The target is histone deacetylase 6.

Target sequence: MAKCDHSEAVQPVPESGVNVSASCEDCGNMDENWVCLHCYKTLCGRFAKEHMLQHSSAAGHQVVLSAADLSTWCYGCDSYVDNDKTQAAKDSAHASKFGN

Starting minibinder sequence: SREMRRLLRALERVKEKNRGNPDVKEILEDAFVEAREEFRPKDPDLAASMYTKIEKANSFAELEALMDEIREILQ

Predicted starting complex, target first:
């Protein structure tokens, strides 16, 4: 009966919205970045320098959005998460990627 | 490998659905949508990489080349 409790820490989308084209804030990596749904930092994934995983470990922020495919992943649950807590971020990211 | 087969099948459906369609951007958006519904592997960075390859394809020929790469992996 466990469900993803980490989604409760997801924060409202910033007024500026999600920007799927942003570079990794730590190293400038341009592709396959992630957006933390707690603090909305953009950081790179495993095939670059893995700054998002490092951030998750250091800050305890578990739920992230892929700028590439708009999926939402929870590191703590080691699974995709899709619920009402992540949907606003996914909608904002969709608008950023597709203009609608 | 099962997830890669699902991705290939989704791309094949998009290719057939868009036979004769000159609008490359429409074709690539369809491929993204089809793959997103079918391809959710337990390796989220691998998923992001494959979707990025789909998005960066600029022609039907480049999409076909990606499909050929997937077929080689599945051999």
């Amino acid at each position: 009966m466990a469900k993803c409790d980490h989604s409760e820490a997801v924060q409202p989308v910033p007024e500026s919205g999600v920007n799927v084209s942003a570079s990794c804030e730590d190293c400038g990596n341009m592709d396959e970045n992630w957006v933390c749904l707690h603090c909305y930092k953009t950081l790179c994934g495993r095939f670059a320098k893995e700054h998002m995983l490092q951030h998750s470990s250091a800050a305890g922020h578990q739920v992230v959005l892929s700028a590439a495919d708009l999926s939402t992943w929870c590191y703590g649950c080691d699974s995709y998460v899709d619920n009402d807590k992540t949907q606003a971020a996914k909608d904002s990211a969709h608008a950023s990627k597709f203009g609608n | 490998s099962r997830e890669m087969r699902r991705l290939l099948r989704a791309l094949e459906r998009v290719k057939e659905k868009n036979r004769g369609n000159p609008d490359v951007k429409e074709i690539l958006e369809d491929a993204f949508v089809e793959a997103r519904e079918e391809f959710r592997p337990k390796d989220p960075d691998l998923a992001a990489s494959m979707y990025t390859k789909i998005e960066k394809a600029n022609s039907f020929a480049e999409l076909e080349a990606l499909m050929d790469e997937i077929r080689e992996i599945l051999q």

Nothing here was measured in an experiment; all structures and effects on binding are computed predictions.

The first mutant carries Y51F, in the binder's third helix, where Tyr51 rests against the target's Asp69. The swap is expected to enhance affinity, and this mutant becomes the parent, the design on which further swaps are made. Phe51 keeps the Asp69 contact, and binder Phe32 now reaches target Ala68. Since only a hydroxyl is removed, the site probably prefers a wholly nonpolar ring.

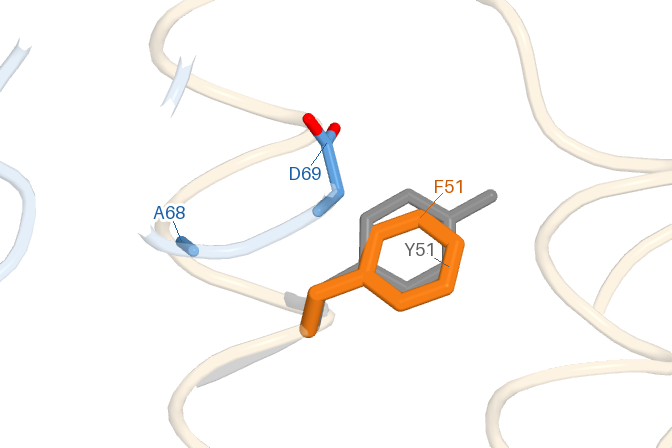
Y51F is shown beside target Ala68 and Asp69, with the old side chain in gray, the new one in orange and the target's residues in blue. Here and below, any dashes link polar atoms that lie close in one sampled model; the discussion ignores those that don't recur across predictions.

Next, S49R replaces a third-helix serine that lies against target Phe47. The result is a predicted gain, and the swap is kept. Arg49 still touches Phe47 and adds a salt bridge to target Glu32, while binder Thr52 shifts from that glutamate to target Asp31. A long, positive side chain seems well suited to an aromatic ring with an acid nearby.

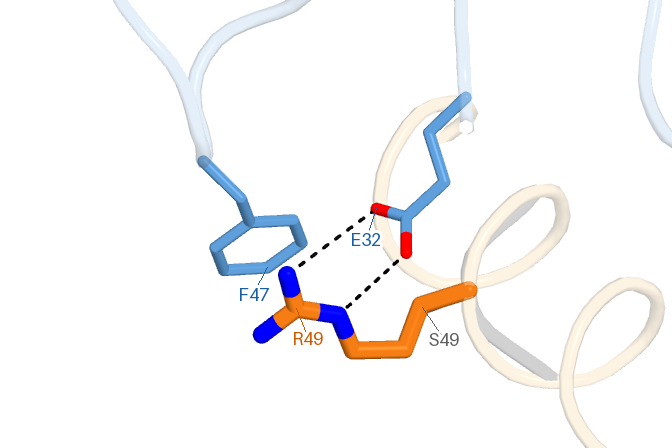
S49R is shown with target Glu32 and Phe47.

E29R and V33E come together in the second helix, where neither Glu29 nor Val33 has a lasting contact with the target. This mutant scores above the parent and replaces it. Arg29 lies against target Phe98 and hydrogen-bonds to Asn100, while Glu33 hydrogen-bonds to target His94. The wider interface apparently outweighs a close approach between the like charges of binder Arg40 and target Lys90, though neither swap can be credited alone.

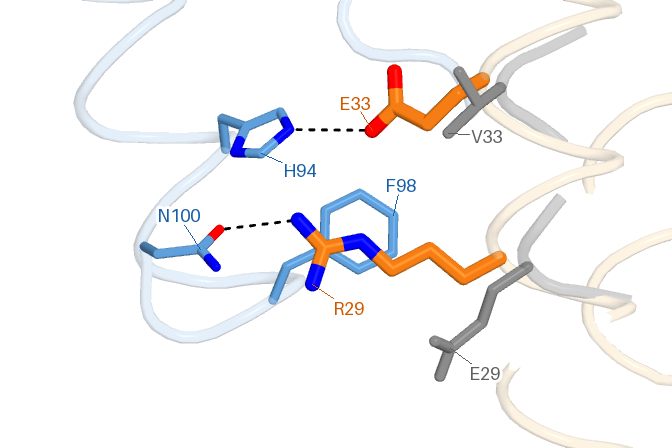
E29R and V33E appear with target His94, Phe98 and Asn100.

F51Y returns the hydroxyl to the binder ring that touches target Asp69. The predicted loss is large, so Phe51 stays. Tyr51 still meets Asp69, but binder Phe32 loses target Ala68, and binder Arg36 loses both its packing against target Leu70 and its hydrogen bond to the Asp69 backbone. A poorly accommodated hydroxyl may unsettle the side chains around it.

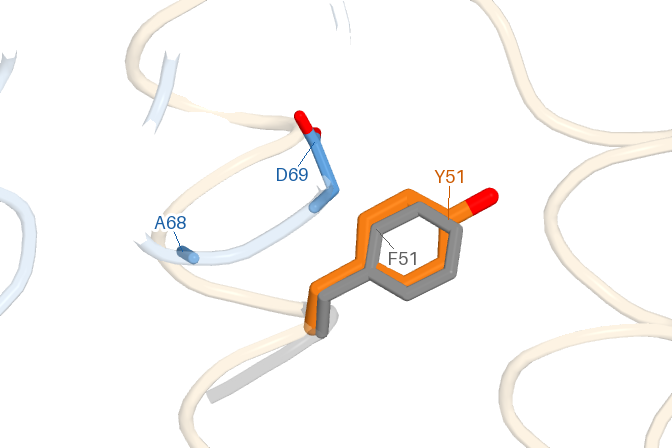
F51Y is shown next to target Ala68 and Asp69.

Another mutant pairs F32L with A48L. In the parent, second-helix Phe32 spans target Ala68, Asp69, Leu70, Lys97 and Phe98, and third-helix Ala48 touches target Glu32. The pair is predicted to diminish binding and is dropped. Leu48 spreads over target Glu32, Asn33 and Trp34, but Leu32 retains only Phe98, and the backbone hydrogen bond from binder Pro41 to target Tyr80 disappears. Lost reach at position 32, added bulk at 48, or both could be responsible.

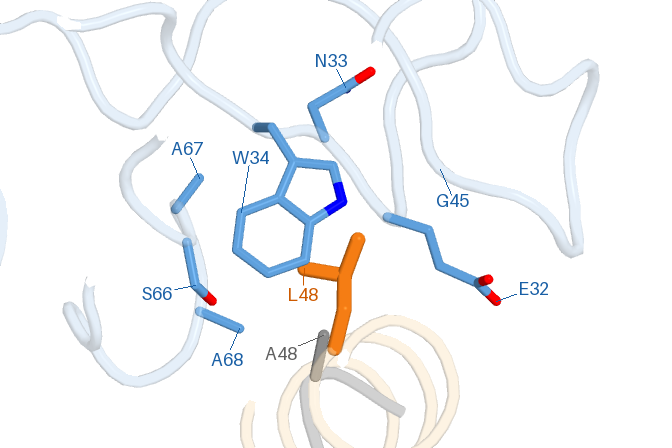
A48L is shown among target residues including Glu32, Asn33 and Trp34.

With A47R, a third-helix alanine that only grazes target Asp69 and Tyr80 becomes arginine. The mutant scores about level with the parent, which is retained. Arg47 packs against both residues and forms a salt bridge with Asp69, and binder Ala48 gains a backbone hydrogen bond there. However, binder Arg29 and Arg36 lose hydrogen bonds and Phe32 loses target Ala68, so the gains and losses may cancel.

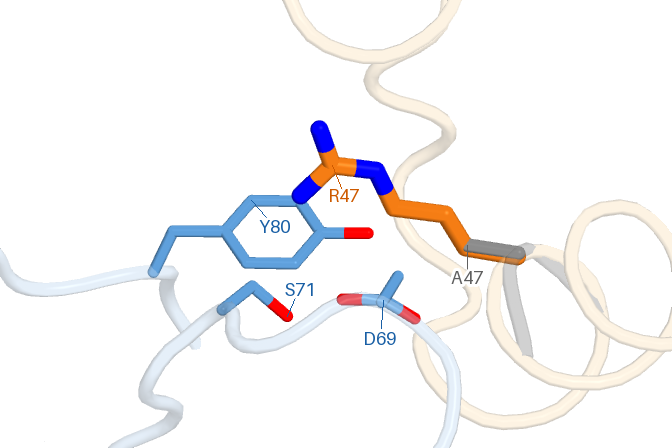
A47R appears with target Asp69, Ser71 and Tyr80.

R40N alters the loop between the binder's second and third helices. Here Arg40 lies on target Tyr80 and forms a salt bridge with Asp82, close to the like-charged Lys90. The swap is expected to reduce affinity sharply and is discarded. Asn40 hardly reaches Tyr80, the salt bridge is gone, and binder Arg29 and Ala48 also lose contacts. Arginine's length and charge are probably worth more than any repulsion from Lys90 costs.

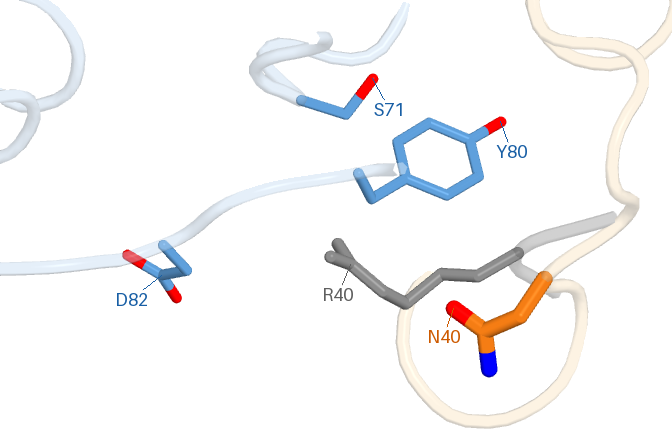
R40N is shown with target Ser71, Tyr80 and Asp82.

R49P and E55K both change the third helix, where Arg49 contacts target Glu32 and Phe47, and Glu55 forms a salt bridge with target Lys97. This mutant is far inferior by the score, and neither swap is kept. No reliable bound arrangement emerges, so its contacts cannot be described. Proline may distort the helix and lysine may repel Lys97, but their effects cannot be separated.

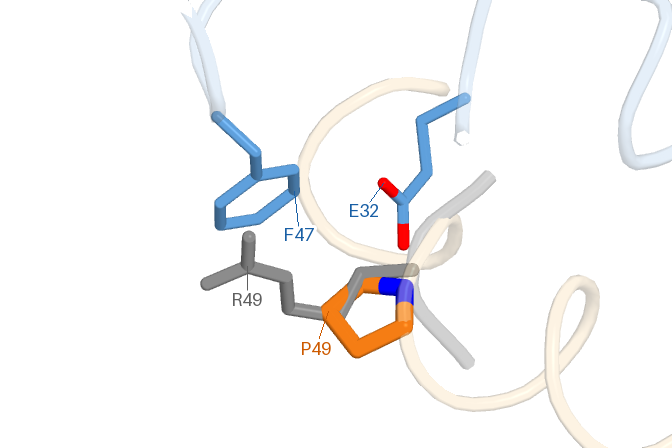
The site of R49P is shown with target Glu32 and Phe47.

L46A trims a leucine early in the third helix that only brushes target Phe47. Predicted binding is essentially unchanged, and the parent keeps Leu46. Ala46 makes only glancing contact with target Arg46 and Phe47, which suggests that this position contributes little to the interface.

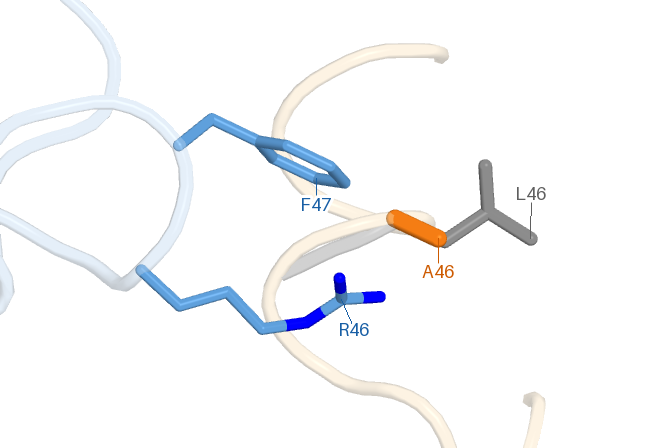
L46A appears beside target Arg46 and Phe47.

F32M exchanges the binder ring that spans target Ala68, Asp69, Leu70, Lys97 and Phe98 for a flexible, nonpolar chain. There is no clear predicted gain or loss, and Phe32 remains. Met32 only skims Ala68, Lys97 and Phe98, so the contacts do not explain why the swap is tolerated.

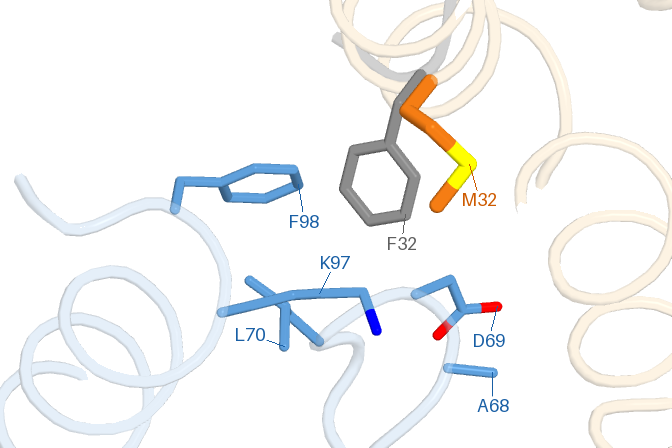
F32M is shown with target Ala68, Asp69, Leu70, Lys97 and Phe98.

In E55M, methionine replaces the third-helix glutamate that pairs with target Lys97. The swap is predicted to boost binding and joins the parent. Met55 packs against both Lys97 and Phe98 of the target, although the salt bridge goes, as do the contact of binder Phe32 with target Ala68 and the hydrogen bond of binder Arg36 to target Asp69. Lysine has a long hydrocarbon stem, and covering it along with the adjacent ring may be worth more than a charge pair competing with water.

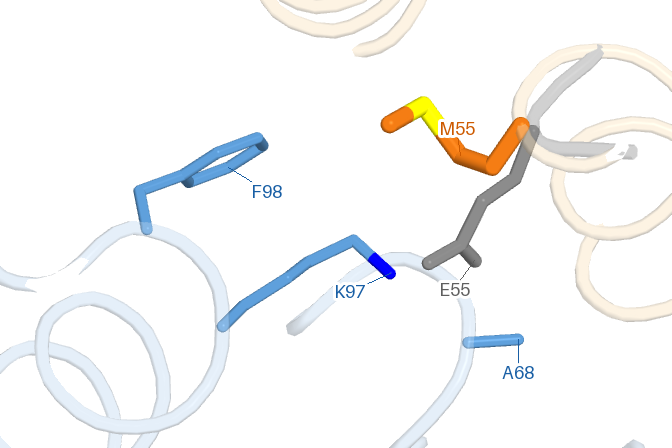
E55M appears with target Ala68, Lys97 and Phe98.

F32N puts a small amide in place of binder Phe32, which now touches target Asp69, Leu70, Lys97 and Phe98. The mutant scores far below the parent and is set aside. Asn32 holds only Phe98, and binder Arg29, Pro41 and Ala48 lose contacts too. Given that methionine is tolerated and the leucine-containing pair scores lower, this position probably needs both nonpolar character and reach.

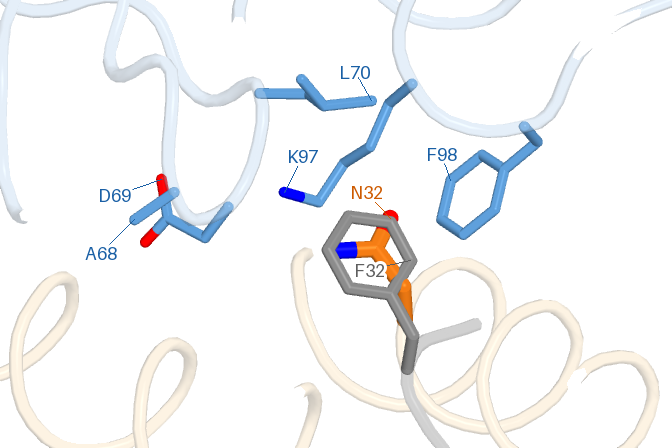
F32N is shown against target Ala68, Asp69, Leu70, Lys97 and Phe98.

At the start of the third helix, P44E replaces a proline nestled among target Trp34, Trp73 and Tyr80. A large predicted loss follows, and Pro44 stays. The mutant cannot be placed on the target with confidence. A flexible, charged side chain is likely a poor substitute for a compact ring in this aromatic cluster, and proline may also help set the shape of the helix's first turn.

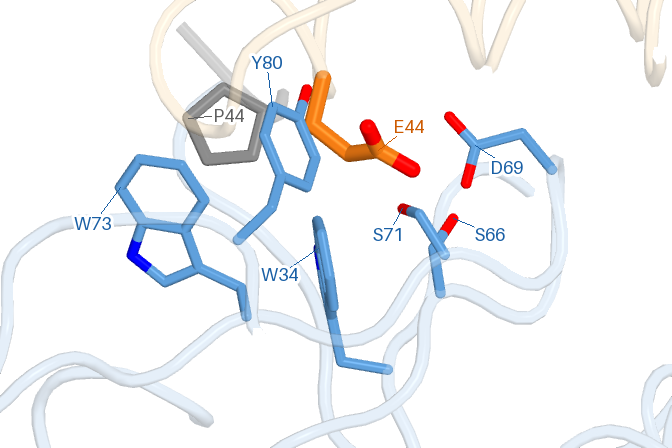
P44E is overlaid on the parent's pose, with target residues including Trp34, Trp73 and Tyr80.

R49K changes the type of positive side chain at binder position 49, where arginine meets target Glu32 and Phe47. Affinity is expected to stay about the same, and Arg49 is retained. Lys49 reproduces both the packing and the salt bridge to Glu32, suggesting that length and charge matter more here than arginine's particular head group.

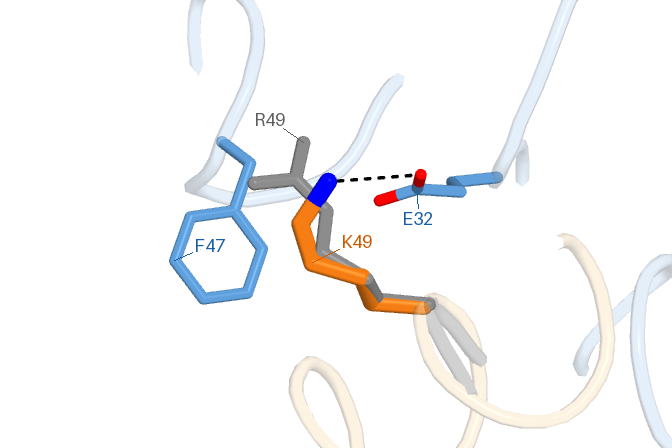
R49K appears with target Glu32 and Phe47.

E33V is combined with T52I. In the parent, second-helix Glu33 hydrogen-bonds to target His94, and third-helix Thr52 touches target Asp31. The combination is inferior by the score and is not carried forward. Val33 has no stable partner, Ile52 moves onto target Glu32 and Ala68, and binder Ala48 and Met55 lose target Glu32 and Phe98, respectively. The cause could be the missing hydrogen bond, the rearranged packing, or both.

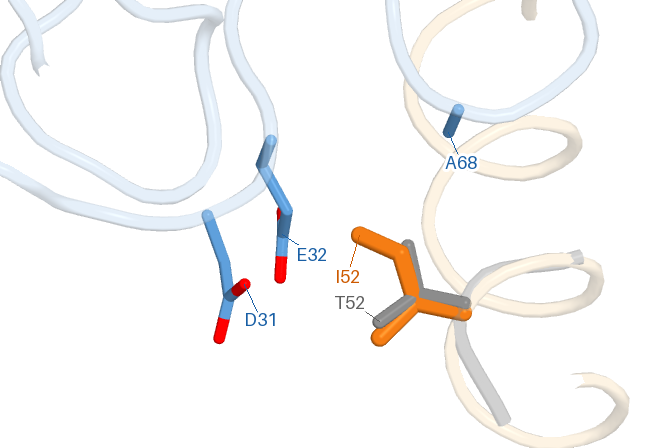
T52I is shown with target Asp31, Glu32 and Ala68.

F51H places a smaller, polar ring where binder Phe51 leans on target Asp69. It is predicted to diminish binding greatly, so the parent stands. His51 keeps that contact and adds hydrogen bonds to target Lys97 and the Ala68 backbone. Meanwhile, binder Arg29 loses target Phe98 and Asn100, and binder Phe32 loses Asp69. As with tyrosine, a polar group here seems to disturb the surrounding interface, and new hydrogen bonds do not make up for it.

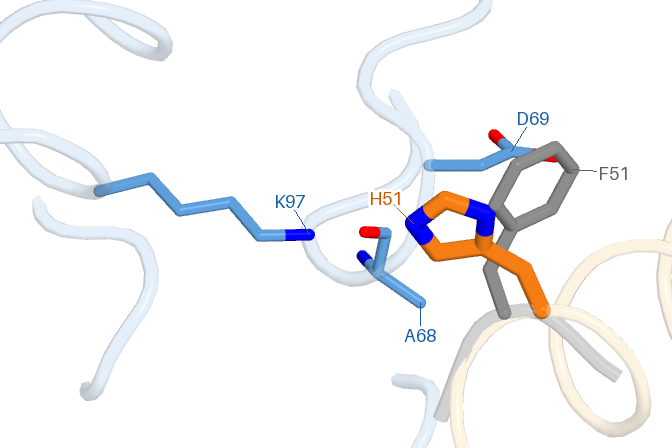
F51H appears with target Ala68, Asp69 and Lys97.

The best design overall carries E29R, V33E, S49R, Y51F and E55M. It scores far above the starting binder, and its interface is predicted with confidence.

Final sequence: SREMRRLLRALERVKEKNRGNPDVKEILRDAFEEAREEFRPKDPDLAARMFTKIMKANSFAELEALMDEIREILQ

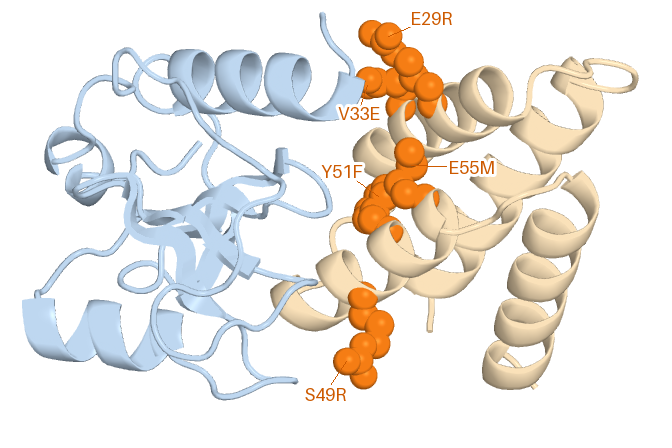
The whole final complex is shown with the target in pale blue, the binder in pale orange and the side chains that differ from the start as orange spheres.

For this target, the predictions favor nonpolar packing supported by well-placed charges. Binder Pro44 suits the target's aromatic cluster of Trp34, Trp73 and Tyr80. The target surface running from Asp69 to Lys97 and Phe98 is best served by phenylalanine at binder position 51, phenylalanine or methionine at 32, and methionine at 55.

Long, positive side chains are favored at binder position 40, where arginine meets target Tyr80 and Asp82, and at 49, where arginine or lysine meets target Glu32 and Phe47. Binder Arg29 and Glu33 are favored as a pair, extending the interface to target His94 and Asn100. The final model also has salt bridges from binder Lys42, Asp43 and Lys56 to target Asp78, Arg46 and Asp31, respectively, and hydrogen bonds from binder Asp45 to target Trp34 and Arg46, though no mutant tests these.

The predictions argue against polar rings at binder position 51, asparagine at 32 or 40, and glutamate at 44. They also disfavor the pairs F32L with A48L, R49P with E55K, and E33V with T52I. Trimming position 46 or adding arginine at 47 brings no predicted benefit, and any new contact should be weighed against those it displaces.